Researcher: How does an antibody hold a mostly helical surface where greasy side chains lie among charged ones, given that burying the first is favorable and burying the second without a partner is costly? That is the problem posed by Doc toxin (Death on curing protein) from Gemmataceae.

The target sequence: MSFDVSANAREDVAAAIRVYNTHPEPNGGALLAEIEAAFVRIAEMPRLCSPVEDGVPGCEIREYFIERFRQRVIYLMNGDDVLVVAVVHATRRTGAWHRNLPTDPPAGAS

The starting Fv, numbered sequentially along each chain: VH: EVQLVESGAEVKKPGSSVKVSCKASGGTLAILSITWVRQAPGQGLEWVGGFDPKDGTTNYAQKFQGRVTITADESTSTAYMELTSLTSEDTAVYYCARPLILGPETLDPWGQGTLVTVSS VL: DIQLTQSPSSLSASVGDRVTITCQASQDISNYLNWYQQKPGKAPNLLIYDTDFLYTGVPSRFRGSGSGTDFTFTISSLQPEDIATYYCQQGYTGIVTFGQGTRLEIK

The two are predicted to dock like this:
Amino acid sequence: MSFDVSANAREDVAAAIRVYNTHPEPNGGALLAEIEAAFVRIAEMPRLCSPVEDGVPGCEIREYFIERFRQRVIYLMNGDDVLVVAVVHATRRTGAWHRNLPTDPPAGAS
Amino acid sequence: EVQLVESGAEVKKPGSSVKVSCKASGGTLAILSITWVRQAPGQGLEWVGGFDPKDGTTNYAQKFQGRVTITADESTSTAYMELTSLTSEDTAVYYCARPLILGPETLDPWGQGTLVTVSS
Amino acid sequence: DIQLTQSPSSLSASVGDRVTITCQASQDISNYLNWYQQKPGKAPNLLIYDTDFLYTGVPSRFRGSGSGTDFTFTISSLQPEDIATYYCQQGYTGIVTFGQGTRLEIK
Repeated sequence: MSFDVSANAREDVAAAIRVYNTHPEPNGGALLAEIEAAFVRIAEMPRLCSPVEDGVPGCEIREYFIERFRQRVIYLMNGDDVLVVAVVHATRRTGAWHRNLPTDPPAGAS
Repeated sequence: EVQLVESGAEVKKPGSSVKVSCKASGGTLAILSITWVRQAPGQGLEWVGGFDPKDGTTNYAQKFQGRVTITADESTSTAYMELTSLTSEDTAVYYCARPLILGPETLDPWGQGTLVTVSS
Repeated sequence: DIQLTQSPSSLSASVGDRVTITCQASQDISNYLNWYQQKPGKAPNLLIYDTDFLYTGVPSRFRGSGSGTDFTFTISSLQPEDIATYYCQQGYTGIVTFGQGTRLEIK
């Protein structure tokens, strides 16, 4: 099993951290820690998380929800390999993260 | 939460070797890097080396090249640092630490440290 | 290798004082400079990452600033629990280096 974070997802995190650091009591460090913990949890049991409702046909895509910051950690499964493709706030429009998907064909189940 | 627990203190003779272990809990070494930092008594922090699981590479500080080997066992979630040809200058506390996935230069958490004493 | 030079090497201050520690890199490291606190007998603890971002659980009296080669760490109002040694650290090229440390004591 491999675990990776796409360039686009890294940019999503950086942007979110910058937003939370403009707050009078900056909490971007807490967001970073929650995202890091989410990655560890996903890597341990990637199929316990829910499939996304706004998925793309032919792709196995799941999400881990960070309750405190209302962030969706969206990841693509390719067999047992995990790629985090987006980190988006729950209020973002349906499918806002679809452009983050890699252009390579997904592997089948397994 | 990821936690790092290191092996117990060791007393070694000059010329021998030591292997310190670092067990990760709350995560897997399939995705967690481990780096090693030492601190001689009354001195500052000195990087020894680390490994990156994404490409399986190890990096060692030039000072330790040829004397240090860093390995990991994913099945036991344990990283190891072996240092050979010990001298009294190697007396230090040896910490393991975890680079963040999103910021691999940034270290959190740290192990509690392993005191290695090299004396005749 | 990138060298980090901290100033001062030790410092005494009173509770409530503003404390400033500097770290100079031997070459440009952009904003990839971290600060750690270490209390006697304990492992280091991350305070600030990427120059000026507070890590989780870190009080807002800790601040960082700078870029390139010149970085500053500030405690706005020193508290008794801030007695520690402080280290800057970088890993910009994959080789990690630390400053030599700054011991902070309360008068």

Modeller: The structures are predictions, and every effect on binding is computed from them rather than measured. Each edit is compared with the parent sequence, the best design so far.

Researcher: Do VH G27R and VH L100Y together make this a weaker binder?

Modeller: Yes, far weaker in the prediction. G27 in CDR-H1 grazes target V40 and E44, while L100 in CDR-H3 rests on target L32 and E36. The variant has no reliable placement; either larger side chain might crowd the interface.

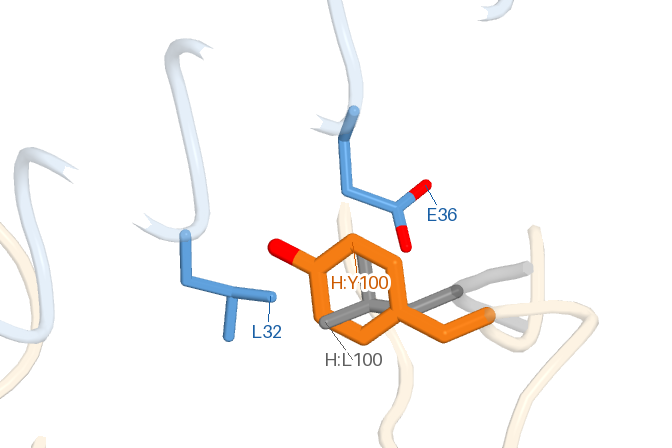
VH L100Y on the parent's pose beside target L32 and E36, with the old side chain gray, the new one orange and the target blue. Throughout, dashed lines are the polar contacts of just the one model drawn; the description keeps to bonds found in a majority of the models.

Researcher: Is binding enhanced by VH R98L?

Modeller: No, predicted binding is greatly diminished. R98 in CDR-H3 forms a salt bridge with target E36. Leucine cannot pair with that carboxylate, which probably explains why no convincing complex emerges.

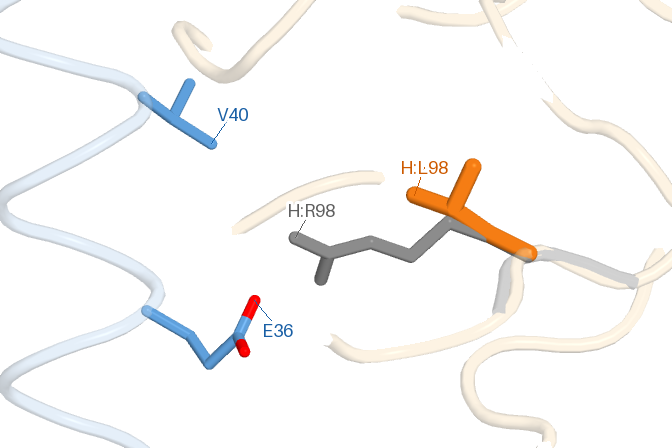
VH R98L on the parent's pose, with target E36 and V40.

Researcher: Do VH I31W and VL Y49V give better affinity than the parent sequence has?

Modeller: No, poorer predicted affinity. I31 in CDR-H1 covers target F3, V40 and A43, but tryptophan keeps only F3. Framework Y49 leans on target L32, which valine hardly reaches. VH V2 also loses target V40, and the new packing of VL F53 on target I17 apparently cannot compensate.

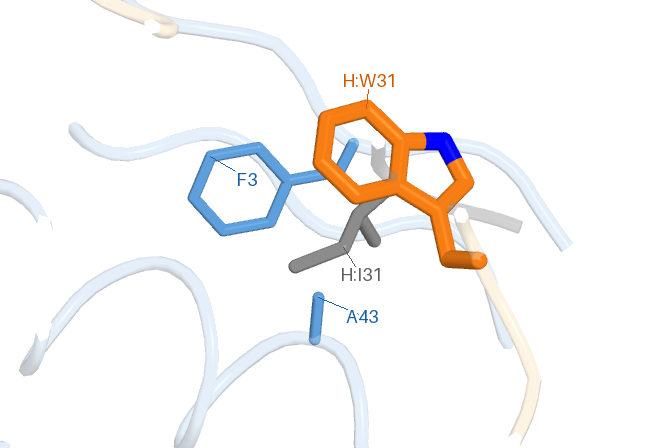
VH I31W near target F3 and A43, with the old binder laid onto the new pose.

Researcher: Does VH I101R push affinity up or down?

Modeller: Far down, by prediction, with no dependable pose. I101 in CDR-H3 packs against target F39, and its backbone hydrogen-bonds to target R10 and E36. Arginine has the same backbone groups, so the likely trouble is a long, charged side chain in a hydrophobic spot.

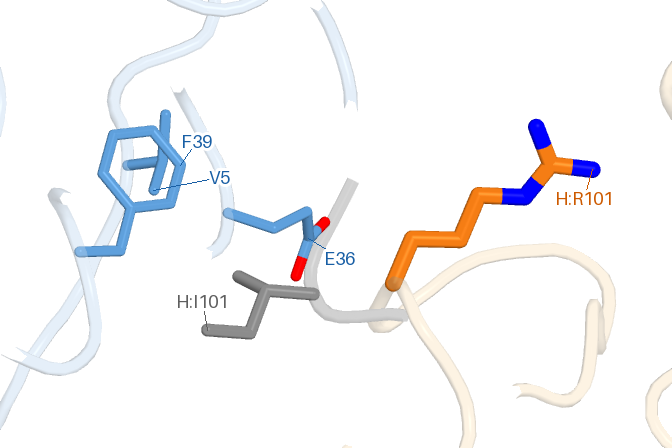
VH I101R on the parent's pose, with target V5, E36 and F39.

Researcher: Do VH I31L and VL Y55K weaken the binder?

Modeller: Yes, it is modelled as much weaker, and its placement is uncertain. Leucine changes the branching that meets target F3, V40 and A43. Lysine puts a charge where Y55 in CDR-L2 covers target L32. Either could be responsible.

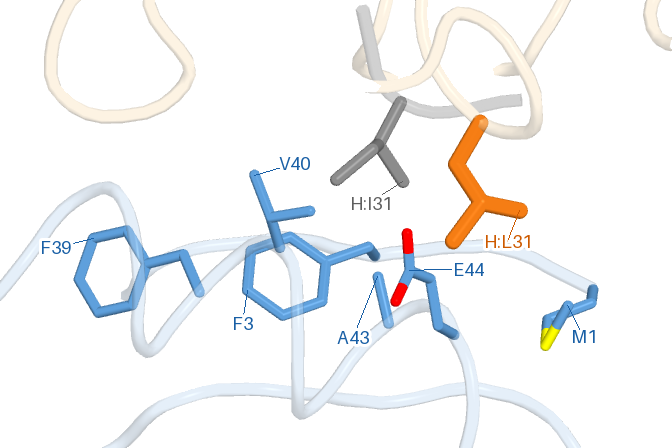
VH I31L with target F3, V40 and A43.

Researcher: Does VL Y49D enhance binding?

Modeller: No, computed binding is sharply diminished, with no trustworthy pose. Aspartate presumably fails to replace the ring covering target L32, and is costly to strip of water beside a leucine.

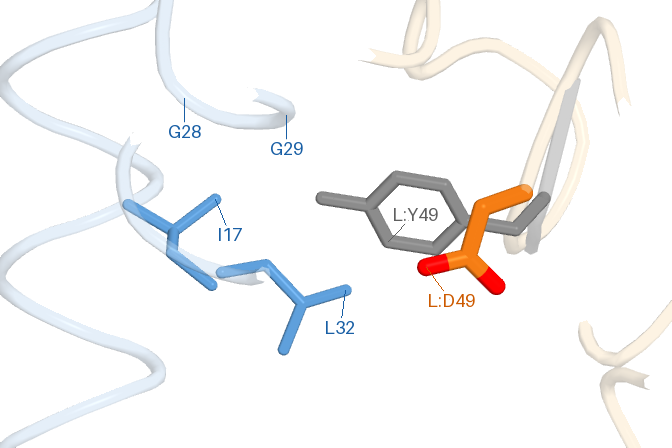
VL Y49D on the parent's pose, with target I17 and L32.

Researcher: Is affinity better than the parent sequence's with VH L100W and VH I101Y?

Modeller: No, the predicted affinity is far poorer. The original pair fits against target L32, E36 and F39. Two large rings may not fit there, though without a reliable pose that is an inference.

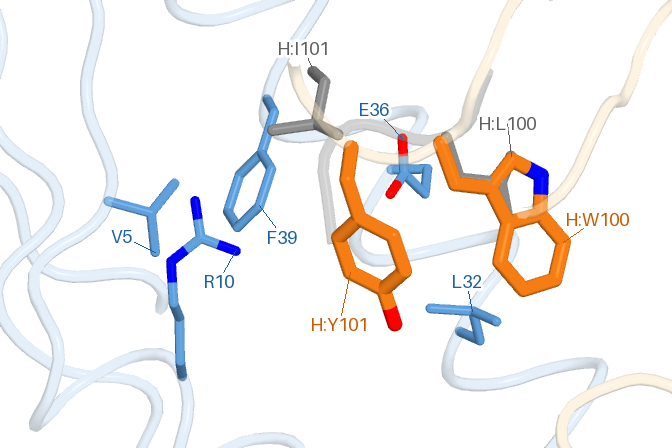
VH L100W and I101Y on the parent's pose, with target L32, E36 and F39.

Researcher: Which way do VH L100G and VH I101F move affinity?

Modeller: Steeply down in the model, again without a settled pose. Glycine gives up the packing on target L32 and E36, while phenylalanine changes the shape facing target F39. Their effects cannot be separated.

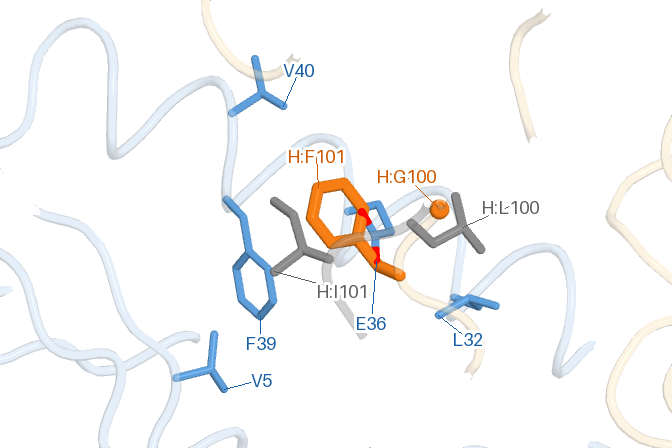
VH L100G and I101F on the parent's pose, with target L32, E36 and F39.

Researcher: Do VH P99A and VL F53H make a weaker binder?

Modeller: Not weaker; predicted to be stronger, in fact, and both enter the parent sequence. Position 99 in CDR-H3 has no lasting target contact either way. F53 in CDR-L2 packs on target N21, whereas histidine only brushes N21 and I17. The contacts do not explain the gain.

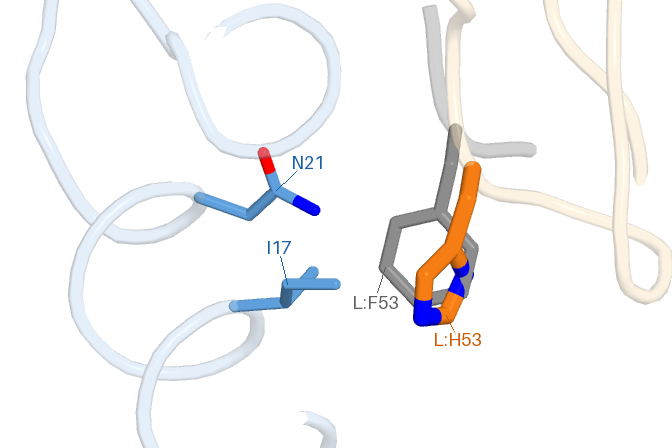
VL F53H with target I17 and N21.

Researcher: Is binding enhanced by VH L107F?

Modeller: Yes, enhanced in the prediction, so it is carried forward. Neither residue holds a steady contact with the target. The ring might brace CDR-H3 from within the antibody, but that is conjecture.

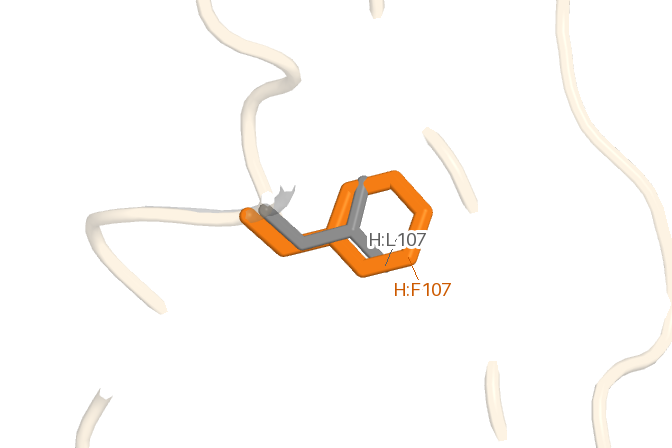
VH L107F, with no target residue close enough to draw.

Researcher: Does VH R98G give better affinity than the updated parent sequence?

Modeller: No, far poorer computed affinity, and no credible pose. Like leucine earlier, glycine cannot form the salt bridge to target E36. The shared result points to that charge pair.

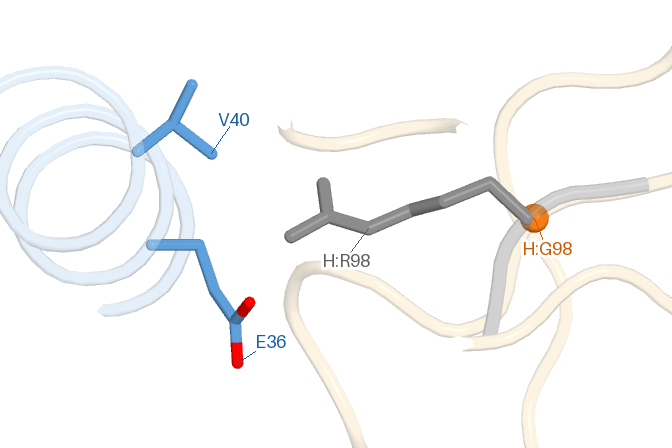
VH R98G on the parent's pose, with target E36 and V40.

Researcher: Does VH L102G send affinity up or down?

Modeller: A long way down, as modelled. L102 in CDR-H3 nestles among target R10, V13, L32 and F39, with a backbone hydrogen bond to E36. The pose becomes unreliable, probably because glycine empties that pocket and loosens the loop.

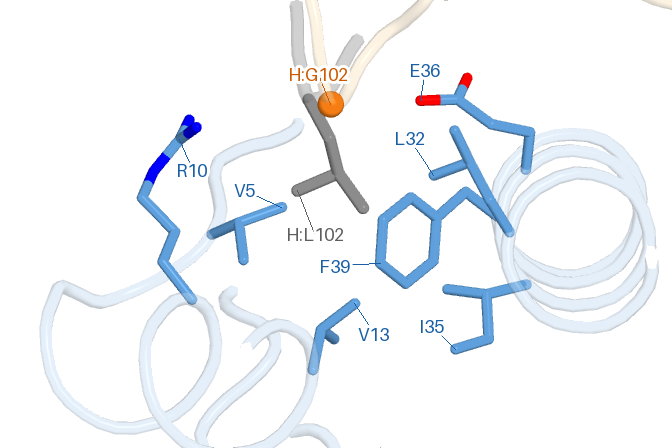
VH L102G on the parent's pose, with target R10, V13, L32 and F39.

Researcher: Is the binder weaker with VH G26L and VL Y55L?

Modeller: Yes, predicted to be far weaker, with no firm placement. G26 in CDR-H1 skims target V40 and E44, where leucine may lack room. Y55L keeps a hydrophobic group for target L32 but loses the flat ring. Either might matter.

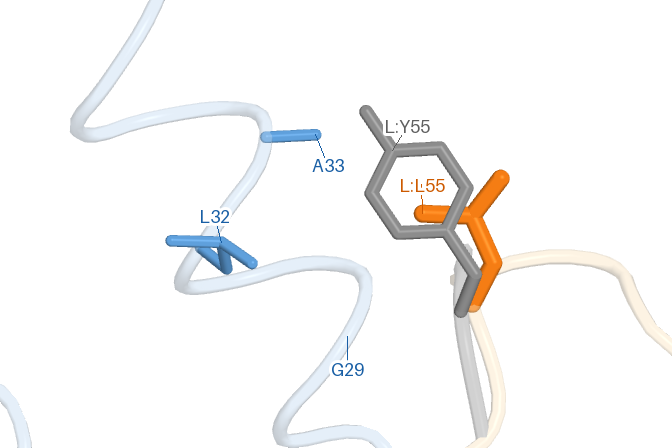
VL Y55L on the parent's pose, with target G29, L32 and A33.

Researcher: Do VH S33D and VH K54R enhance binding?

Modeller: No, expected binding is heavily diminished, and the pose is doubtful. S33 in CDR-H1 has no stable target contact, while K54 in CDR-H2 forms a salt bridge with target D4. Arginine keeps the charge, so its shape or the added aspartate could be responsible.

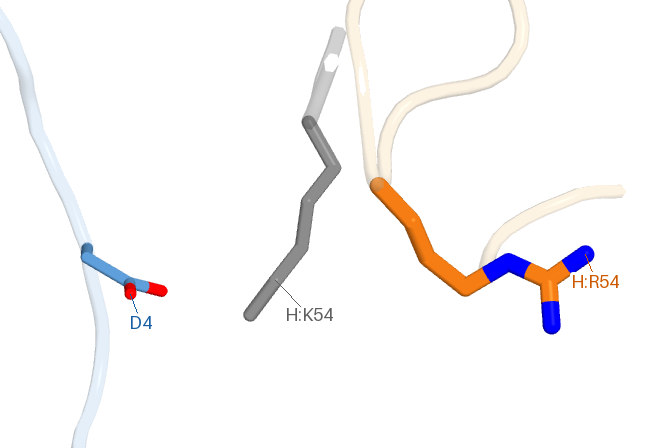
VH K54R on the parent's pose, with target D4.

Researcher: Do VH A30I and VH G103L improve on the parent sequence's affinity?

Modeller: Yes, better predicted affinity, and both are kept. In CDR-H1, isoleucine reaches target M1, where alanine had no steady contact. In CDR-H3, G103 grazes target E36, and leucine lightly touches L32 too. Extra hydrophobic contact plausibly helps, but this round cannot apportion the credit.

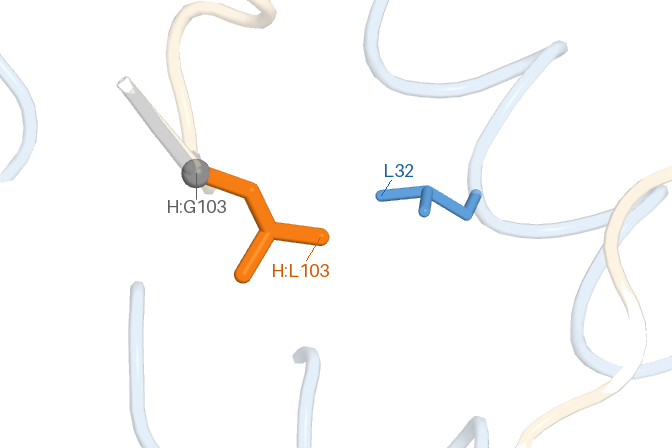
VH G103L with target L32.

Researcher: Do VH I31A and VH L100Y raise or lower affinity?

Modeller: They lower it greatly in the prediction, leaving no secure pose. Alanine is probably too short to span target F3, V40 and A43, and tyrosine may crowd target E36, where L100 packs.

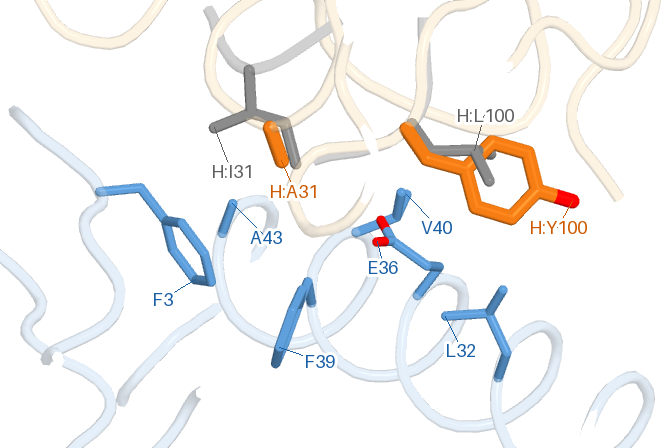
VH I31A and L100Y with target F3, E36, V40 and A43.

Researcher: Do VH L103I and VL Y55R make the binder weaker?

Modeller: Yes, much weaker as computed. Isoleucine keeps the faint contacts with target L32 and E36, but arginine loses the tyrosine's hold on L32. VH L102 also loses target R10 and VL T56 loses target A33, although VH I101 gains packing on E36. The arginine is the likelier cause, but is not isolated.

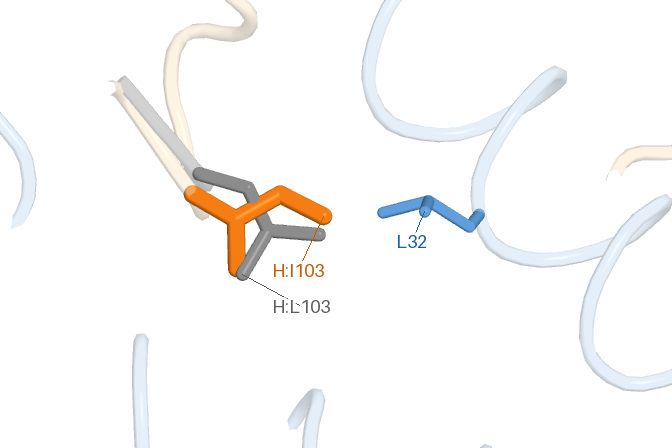
VH L103I with target L32.

Researcher: Which design is best overall, and what does this target want?

Modeller: The one carrying VH A30I, P99A, G103L and L107F with VL F53H. Its predicted binding is far better than at the start, and its modelled interface is confident.

Its sequence: VH: EVQLVESGAEVKKPGSSVKVSCKASGGTLIILSITWVRQAPGQGLEWVGGFDPKDGTTNYAQKFQGRVTITADESTSTAYMELTSLTSEDTAVYYCARALILLPETFDPWGQGTLVTVSS VL: DIQLTQSPSSLSASVGDRVTITCQASQDISNYLNWYQQKPGKAPNLLIYDTDHLYTGVPSRFRGSGSGTDFTFTISSLQPEDIATYYCQQGYTGIVTFGQGTRLEIK

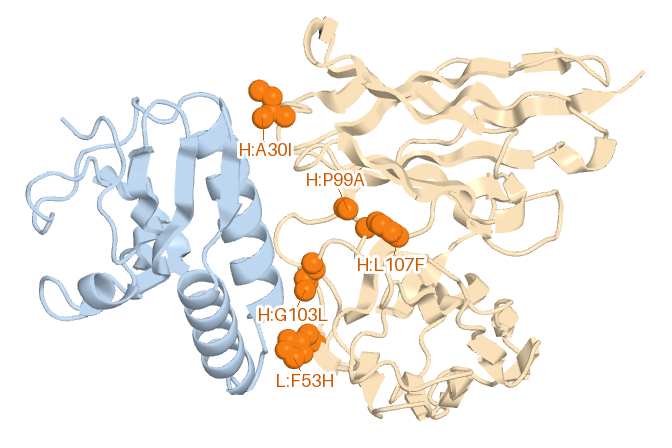
The final complex, with the target pale blue, the binder pale orange and the changed side chains as orange spheres.

Modeller: The predictions favor a CDR-H3 built around target E36, with arginine at VH 98 for the salt bridge and backbone hydrogen bonds from VH 101 and 102. They favor branched hydrophobic side chains at VH 100 to 102, with I101 against target F39 and L102 among target V5, R10, V13, L32 and F39.

Around that core, they favor VH I31 on target F3, V40 and A43, VH I30 on target M1, VH K54 opposite target D4, and tyrosines at VL 49 and 55 over target L32. Much of that evidence comes from paired edits and is less certain.

They disfavor removing VH R98, shrinking VH L102, and putting charge at VH 101 or VL 49; more tentatively, they disfavor rings at VH 100 and 101 and charge at VL 55. The predicted gains come from positions with light or no target contact, while the central contacts stay in place.